Antibody mutations against an IrrE N-terminal-like domain-containing protein

The target is an IrrE N-terminal-like domain-containing protein: MTIEELLDSYGVELAYFDNELWPRPGIYIDEIKVVFVNKALSDESKKKVIFHELGHIDHDSSQYERRHEEFELQANRHMIRCLLEDEFDKVEDKHEFNYLSFMKRHNLKTTTDEVMVISEYYNLLDAV

The starting antibody Fv, numbered sequentially along each chain, is: VH: EVTLKESGPALVKPTQTLTLTCTFSGFSLSNPNAIAGWIRQPPGKALEWLANIDYDDDKLYNPSLKNRLTISKDTSKNQVVLTMTNMDPVDTATYYCARFINGAAPVWGQGTMVTVSS VL: DIQMTQSPSSLSASVGDRVTITCLASEDISELLAWYQQKPGKAPKLLIYAADRLESGVPSRFSGSGSGTDYTLTISSLQPEDFATYYCQQSRLGRFTFGGGTKVEIK

Structure prediction before any mutation:
Amino acid sequence: MTIEELLDSYGVELAYFDNELWPRPGIYIDEIKVVFVNKALSDESKKKVIFHELGHIDHDSSQYERRHEEFELQANRHMIRCLLEDEFDKVEDKHEFNYLSFMKRHNLKTTTDEVMVISEYYNLLDAV
Amino acid sequence: EVTLKESGPALVKPTQTLTLTCTFSGFSLSNPNAIAGWIRQPPGKALEWLANIDYDDDKLYNPSLKNRLTISKDTSKNQVVLTMTNMDPVDTATYYCARFINGAAPVWGQGTMVTVSS
Amino acid sequence: DIQMTQSPSSLSASVGDRVTITCLASEDISELLAWYQQKPGKAPKLLIYAADRLESGVPSRFSGSGSGTDYTLTISSLQPEDFATYYCQQSRLGRFTFGGGTKVEIK
Repeated sequence: MTIEELLDSYGVELAYFDNELWPRPGIYIDEIKVVFVNKALSDESKKKVIFHELGHIDHDSSQYERRHEEFELQANRHMIRCLLEDEFDKVEDKHEFNYLSFMKRHNLKTTTDEVMVISEYYNLLDAV
Repeated sequence: EVTLKESGPALVKPTQTLTLTCTFSGFSLSNPNAIAGWIRQPPGKALEWLANIDYDDDKLYNPSLKNRLTISKDTSKNQVVLTMTNMDPVDTATYYCARFINGAAPVWGQGTMVTVSS
Repeated sequence: DIQMTQSPSSLSASVGDRVTITCLASEDISELLAWYQQKPGKAPKLLIYAADRLESGVPSRFSGSGSGTDYTLTISSLQPEDFATYYCQQSRLGRFTFGGGTKVEIK
């Protein structure tokens, strides 16, 4: 699913801001259904931020301080799934897709990242 | 039909450098999903992973052997090359090249036996 | 580095027997485990990847299970062509370690 398709499916708008205003990558504001992305980021980093922030769509913002680690892990998992889906759409034979190469391309280096990548990869492979 | 073929010397003297070449057919090492590498097996003993190389030349080595190993590839010849320095009789083994996919090796070469002796 | 302890080192069985081989990892490997079959003079053949996924062309009598540090290969009804040596292999973060092997012999 492309970024445009995902934004449309959630009814979420995309807006940009200058790094000088706030030196953070982005944020999702549920009250107005907008993802804000730092416009100084590279196109790939913007894409990763959008996928991550959309991962907060079902999170209760009043609980964020208490559950921030849990919510951030869930948002990272959502980002990983979206990145995998985007690459799966472009691959002719999905069984030859190599998730180790995927992790390197997207700077996913931790054992936590690896577990999420493998889980989401096989979820997608099984759904095909 | 991906096939891999190892080539190199069958006999090496102690202290010499071993160079092995793996030639790929039916699969291009320029493929963004390409990961290739080497595994050895001493006679009657377990398999031992040596090194991997991916399509953009990132390399991983067995930590216990990394000072002795160099892996490289020649994409124009569709070949992966392993160099192992300071060979010793304990390095006598069958050397396999393999294609790695998602943490497993579904495709192996037939193997080449390398004996290290005087 | 992650060590893989495979047991038993050998076993004797008859055609039709159920055979179970285990691998124990020194730390959690998150189902990043493969099983190989090797016959004398031949390269290893991949049977199972991702702990429980059967490689294409491998008979359904082979199955894998486990999680965390404990993994098992099961052959539900041993056939004459299954007498071989079996290896497990972990692949955490792209680094590989094999178990010591299990030789399955005819009784």

All structures and binding outcomes here come from computation, not from measurement.

What happens when heavy-chain Ile35Gly and Ile101Gly are made together?

Result: Predicted affinity decreases sharply. In the starting design, heavy-chain Ile35 rests against target Asn98 and Leu100, while heavy-chain Ile101 only grazes target His95, Phe97 and Asn98. The mutant cannot be placed reliably on the target. Glycine removes hydrophobic bulk and loosens the backbone, and either effect, at either position, could be responsible.

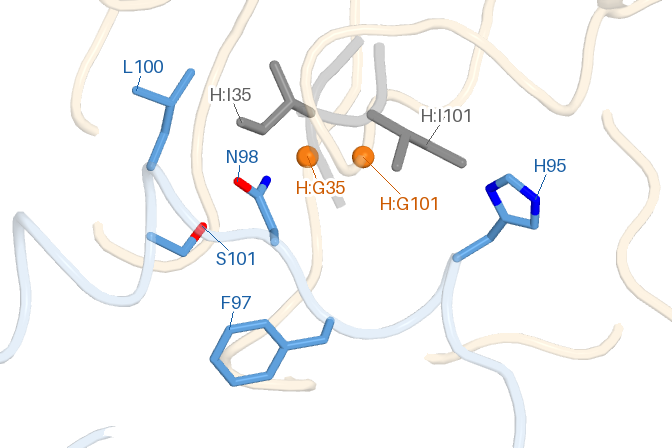
Heavy-chain Ile35Gly and Ile101Gly, with old side chains in gray, new ones in orange, and target His95, Phe97, Asn98 and Leu100 in blue. Each close-up shows one of several predicted models, with close polar atoms joined by dashes; the description keeps to bonds found in a majority of the models.

How does heavy-chain Asn33Arg fare?

Result: It scores far below the working design, which is still the starting antibody. Asn33, in CDR-H1, lies against target Phe97 and Asn98 and forms hydrogen bonds with Asn98 that involve both backbones. With arginine, no dependable complex emerges, suggesting that this close fit cannot accommodate a long, positive side chain.

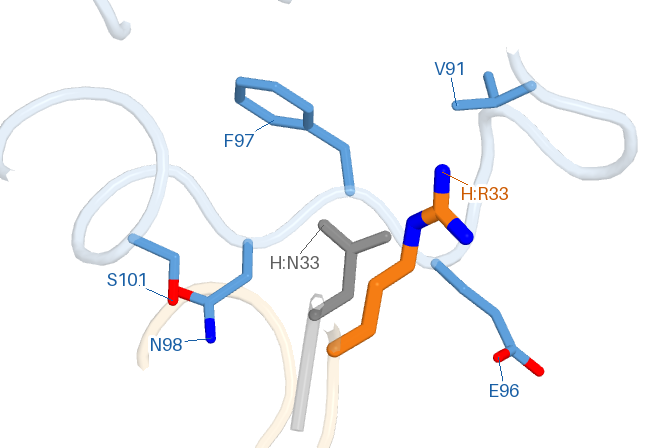
Heavy-chain Asn33Arg beside target Glu96, Phe97, Asn98 and Ser101.

What does heavy-chain Phe27Arg do alongside light-chain Arg92Lys?

Result: The pair ranks far worse. Heavy-chain Phe27 originally just brushes target Glu96, while light-chain Arg92 leans on target Thr111 and forms a salt bridge with Glu114. The mutant's placement is uncertain. Lysine keeps the charge but lacks arginine's broad, flat tip, and losing phenylalanine may disturb the shape of CDR-H1. The two effects cannot be separated.

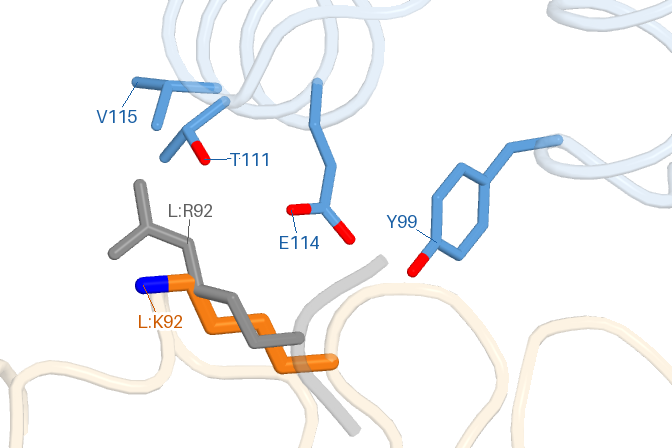
Light-chain Arg92Lys with target Tyr99, Thr111, Glu114 and Val115.

What follows from heavy-chain Asn33Thr with light-chain Arg53Met?

Result: The modelled interaction gets much weaker, and no binding arrangement can be trusted. Threonine branches near the backbone and may not reproduce asparagine's hydrogen bonding to target Asn98. Light-chain Arg53 lies against target Tyr122 and pairs with Asp126, a salt bridge that neutral methionine cannot make. Either change could account for the drop.

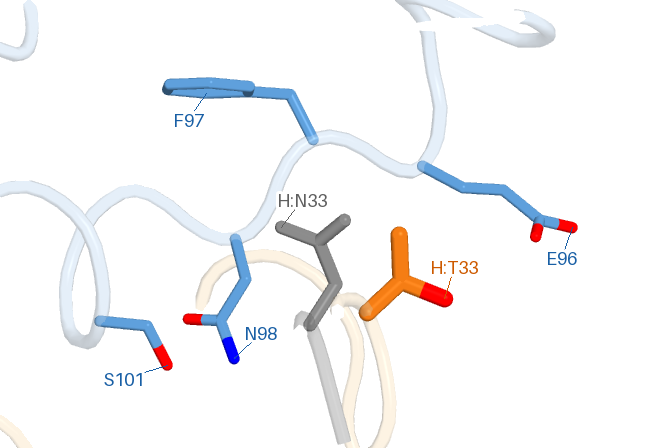
Heavy-chain Asn33Thr near target Glu96, Phe97, Asn98 and Ser101.

What is the effect of light-chain Glu31Lys?

Result: Predicted affinity is essentially unchanged, and the mutation is not kept. Neither side chain makes a lasting contact with the target, which probably explains why even a charge reversal matters so little at this CDR-L1 position.

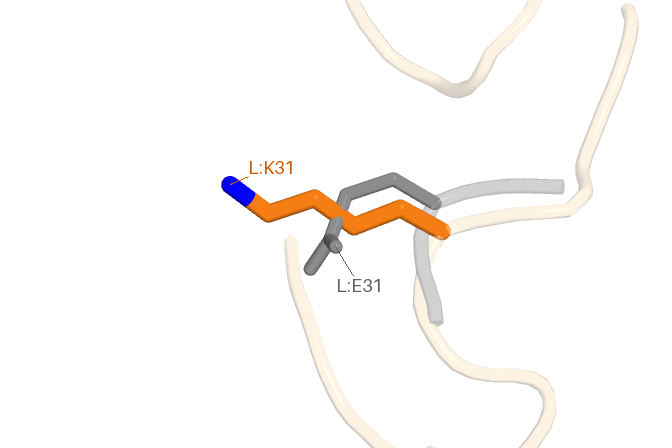
Light-chain Glu31Lys, with no target residue close enough to be drawn.

How does heavy-chain Gly103Arg compare with the working design?

Result: It ranks about the same, so glycine stays. Gly103, in CDR-H3, only skims target Tyr99 and Leu100, whereas arginine presses against Leu100 and forms a salt bridge with Glu114. However, heavy-chain Phe100 loses its backbone hydrogen bond to target Asn98, and heavy-chain Asn102 loses its hydrogen bond and packing with target Tyr121. The gains and losses appear to cancel.

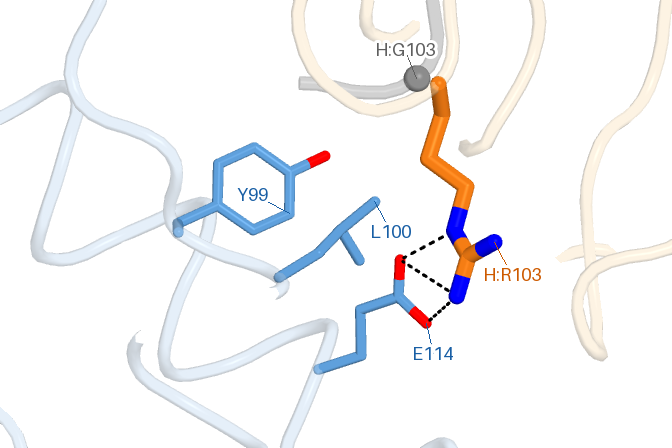
Heavy-chain Gly103Arg with target Tyr99, Leu100 and Glu114.

What happens with heavy-chain Asn33Asp plus light-chain Leu32Ile?

Result: The mutant scores about level with the working design and is set aside. Aspartate, close to asparagine in shape, keeps the contacts with target Phe97 and Asn98 and adds a salt bridge to Arg105. Light-chain Ile32 touches target Glu114 and Ile118, as leucine does. In this combination, the added charge pair brings no net benefit.

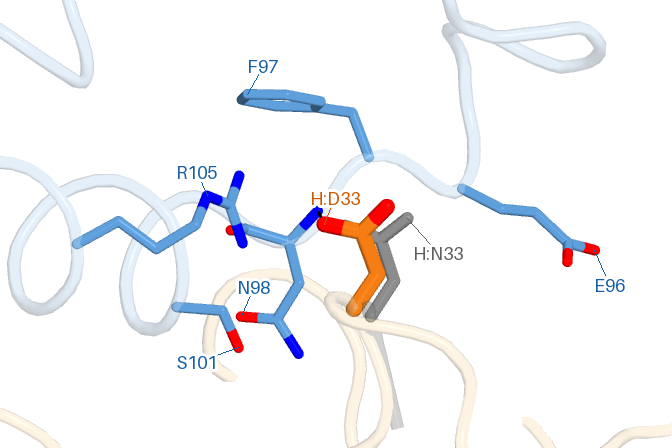
Heavy-chain Asn33Asp with target Phe97, Asn98 and Arg105.

What does light-chain Tyr49Trp change?

Result: The modelled interaction holds about steady, and tyrosine is retained. This framework residue sits against target Tyr122, while tryptophan meets Leu125 instead. One packing contact seems to be exchanged for another of similar value.

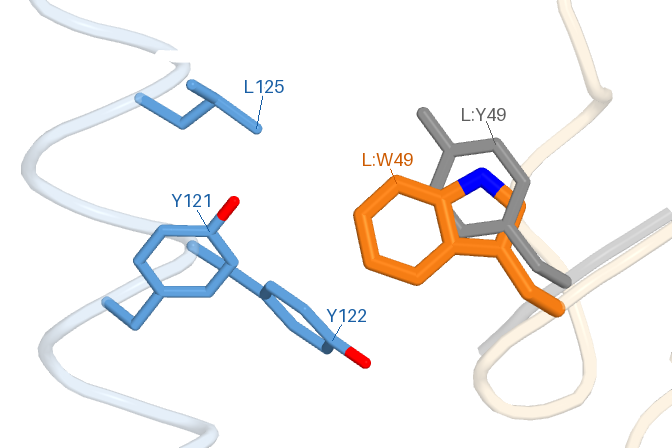
Light-chain Tyr49Trp beside target Tyr121, Tyr122 and Leu125.

How does heavy-chain Asp58Trp fare?

Result: Predicted affinity increases, and this mutant becomes the working design. Asp58, in CDR-H2, touches target Lys104 and forms a salt bridge with it. Tryptophan keeps the packing but gives up the charge pair, and heavy-chain Asn33 loses its packing against target Asn98. A broad ring against lysine's hydrocarbon stem may be worth more here than a salt bridge, which must compete with water.

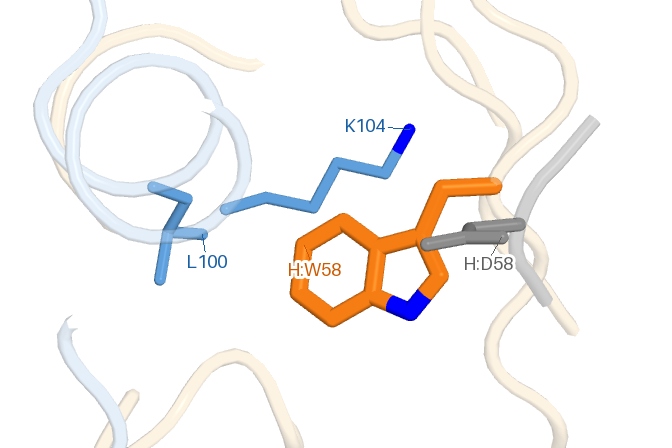
Heavy-chain Asp58Trp with target Leu100 and Lys104.

What comes of pairing heavy-chain Phe27Ile with light-chain Tyr49Phe?

Result: The pair is predicted to destabilize the complex severely. Beforehand, heavy-chain Phe27 hardly reaches target Glu96 and light-chain Tyr49 rests on target Tyr122; afterward, the contacts are too uncertain to describe. Both mutants that replace Phe27 fare badly, hinting that it supports its loop, but each carries another mutation, and the missing tyrosine hydroxyl could also matter here.

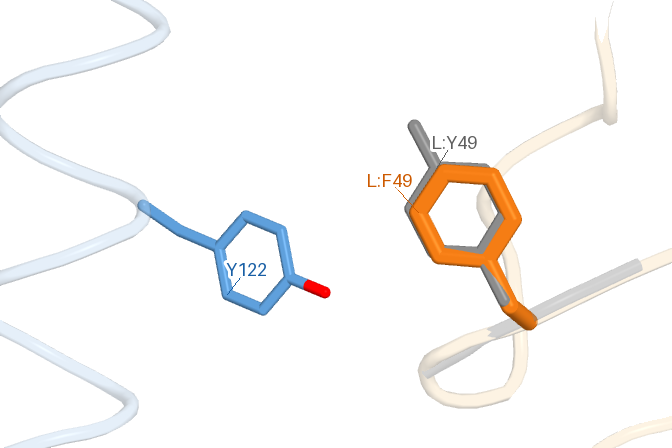
Light-chain Tyr49Phe next to target Tyr122.

What does light-chain Leu32Ile do as a single mutation?

Result: It scores above the working design and is carried forward. Both side chains contact target Glu114 and Ile118, and heavy-chain Asp56 loses a salt bridge to target Lys104, so the contacts do not explain the gain. The earlier neutral result with this mutation includes heavy-chain Asn33Asp and lacks heavy-chain Trp58, and either difference might matter.

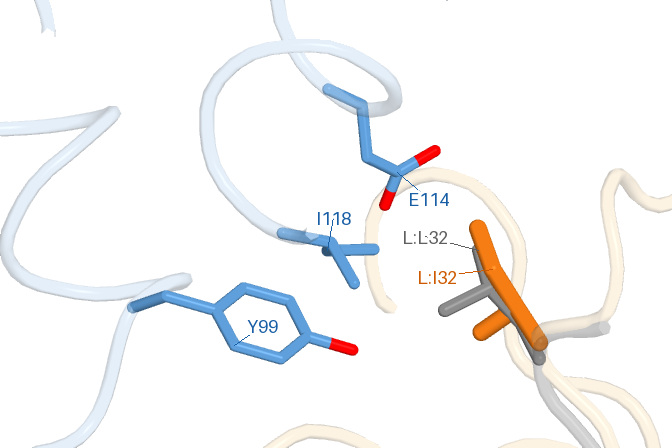
Light-chain Leu32Ile with target Tyr99, Glu114 and Ile118.

What happens when heavy-chain Pro32Ile joins light-chain Phe96Val?

Result: The modelled interaction gets stronger, and both mutations enter the working design. Heavy-chain Pro32 only grazes target Ser101 and Arg105, whereas isoleucine settles against Arg105. Heavy-chain Asp54 gains a hydrogen bond to target Ser101, and heavy-chain Tyr55 now meets that serine and hydrogen-bonds to target Arg105, although heavy-chain Ile35 loses its packing with target Leu100. Light-chain position 96 has no consistent target contact with either side chain. It could still act indirectly, so the credit belongs to the pair.

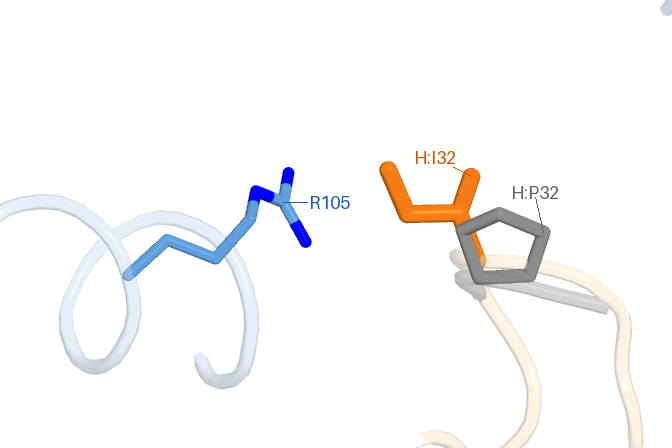
Heavy-chain Pro32Ile beside target Arg105.

What is the effect of light-chain Arg53Asn?

Result: The mutant ranks worse. Arginine, in CDR-L2, lies along target Tyr122 and forms a salt bridge with Asp126, but the shorter, neutral asparagine keeps neither contact. Heavy-chain Asn102 also loses the hydrogen bond from its backbone to target Tyr99. Reach and positive charge both seem useful beside this helix.

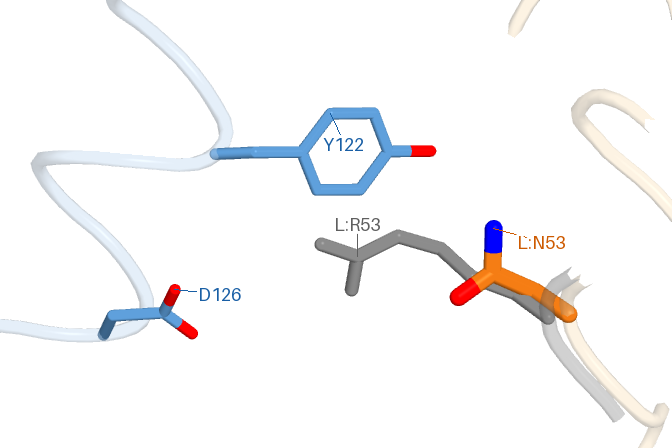
Light-chain Arg53Asn with target Tyr122 and Asp126.

How do heavy-chain Ile35Leu and Asp54His fare together?

Result: Predicted affinity decreases. Leucine still touches target Asn98, and histidine keeps the hydrogen bond to target Ser101 while adding one to Asn98 and packing against Leu100. Around target Asn98, heavy-chain Asn33 regains packing but loses a backbone hydrogen bond, and heavy-chain Ala34 gains one. Heavy-chain Asp56 recovers its salt bridge to target Lys104, but heavy-chain Tyr55 loses its hydrogen bond and packing with target Arg105. That loss may outweigh the gains, though neither mutation can be singled out.

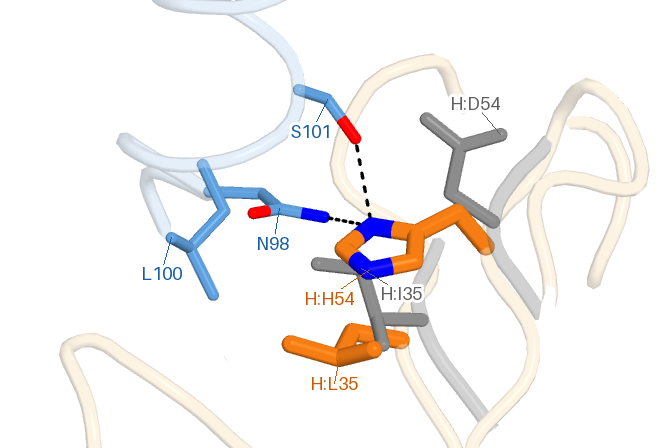
Heavy-chain Asp54His and Ile35Leu with target Asn98, Leu100 and Ser101.

What does heavy-chain Ile35Pro do?

Result: It scores far below the working design. Proline still meets target Asn98, and heavy-chain Asp56 gains a salt bridge to target Lys104. However, heavy-chain Ile32 and Tyr55 stop packing against target Arg105, and the tyrosine's hydrogen bond to it disappears. Proline restricts the backbone and lacks an amide hydrogen, so it may shift the neighboring loops.

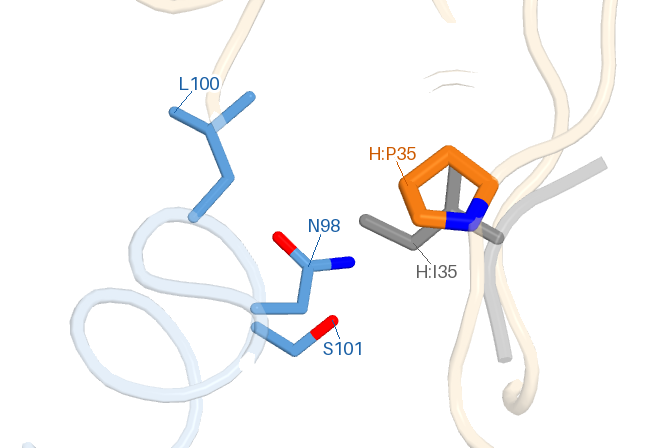
Heavy-chain Ile35Pro near target Asn98, Leu100 and Ser101.

What follows from heavy-chain Trp58Gln?

Result: The modelled interaction gets weaker. In the working design, tryptophan covers both target Leu100 and Lys104, while glutamine reaches only Lys104. The hydrogen bonds from heavy-chain Asp54 to target Ser101 and from heavy-chain Tyr55 to target Arg105 also disappear. Heavy-chain Asn33 regains packing with target Asn98, and light-chain Arg92 its salt bridge with target Glu114, apparently without compensating. Since tryptophan outranks both aspartate and glutamine, a large nonpolar surface seems to suit this site.

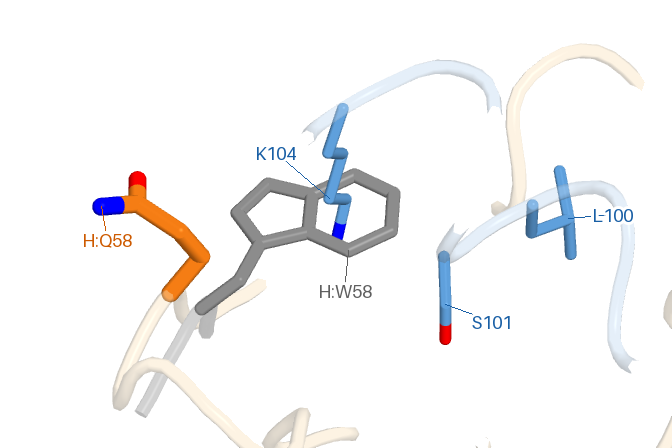
Heavy-chain Trp58Gln with target Leu100, Ser101 and Lys104.

The best design overall carries heavy-chain Pro32Ile and Asp58Trp with light-chain Leu32Ile and Phe96Val. It ranks far better than the start, and its interface is predicted with confidence. Its sequence is: VH: EVTLKESGPALVKPTQTLTLTCTFSGFSLSNINAIAGWIRQPPGKALEWLANIDYDDWKLYNPSLKNRLTISKDTSKNQVVLTMTNMDPVDTATYYCARFINGAAPVWGQGTMVTVSS VL: DIQMTQSPSSLSASVGDRVTITCLASEDISEILAWYQQKPGKAPKLLIYAADRLESGVPSRFSGSGSGTDYTLTISSLQPEDFATYYCQQSRLGRVTFGGGTKVEIK

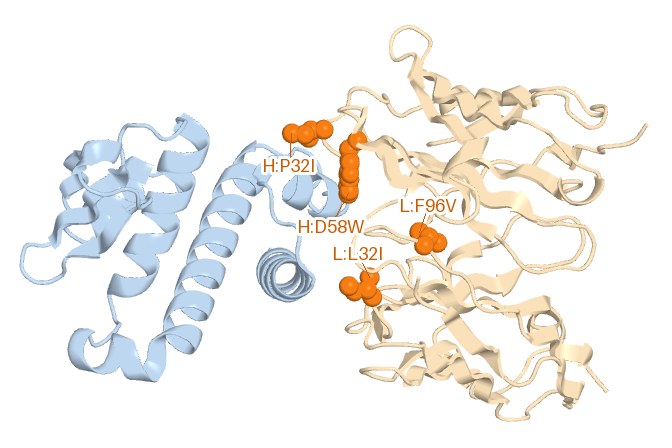
The whole final complex, with the target in pale blue, the binder in pale orange and side chains that differ from the start as orange spheres.

The predictions favor a heavy chain that holds the target from Glu96 to Tyr99 through closely fitted polar contacts. Heavy-chain Asn33, Asn102 and the Phe100 backbone supply hydrogen bonds, and heavy-chain Arg99 pairs with target Glu96. Heavy-chain position 33 appears to need asparagine or the similarly shaped aspartate, and position 35 does best with isoleucine. Along the target helix from Leu100 to Arg105, the favored heavy-chain residues are a large aromatic at 58, Asp54 and Tyr55 as hydrogen-bond partners, and Ile32, which is tested only with light-chain Val96.

On the light chain, the predictions favor isoleucine at 32 against target Glu114 and Ile118, an aromatic ring at 49, and a long, positive side chain at 53 to reach target Tyr122 and Asp126. Light-chain Arg92 and Leu93 complete the interface around target Thr111.

The same predictions argue against arginine at heavy-chain 33, proline at heavy-chain 35, smaller polar residues at heavy-chain 58 and asparagine at light-chain 53. Paired mutants also suggest caution about replacing heavy-chain Phe27 or putting glycine at heavy-chain 35 and 101. An added salt bridge is no guarantee of higher predicted affinity, especially when it comes at the expense of packing and hydrogen bonds elsewhere.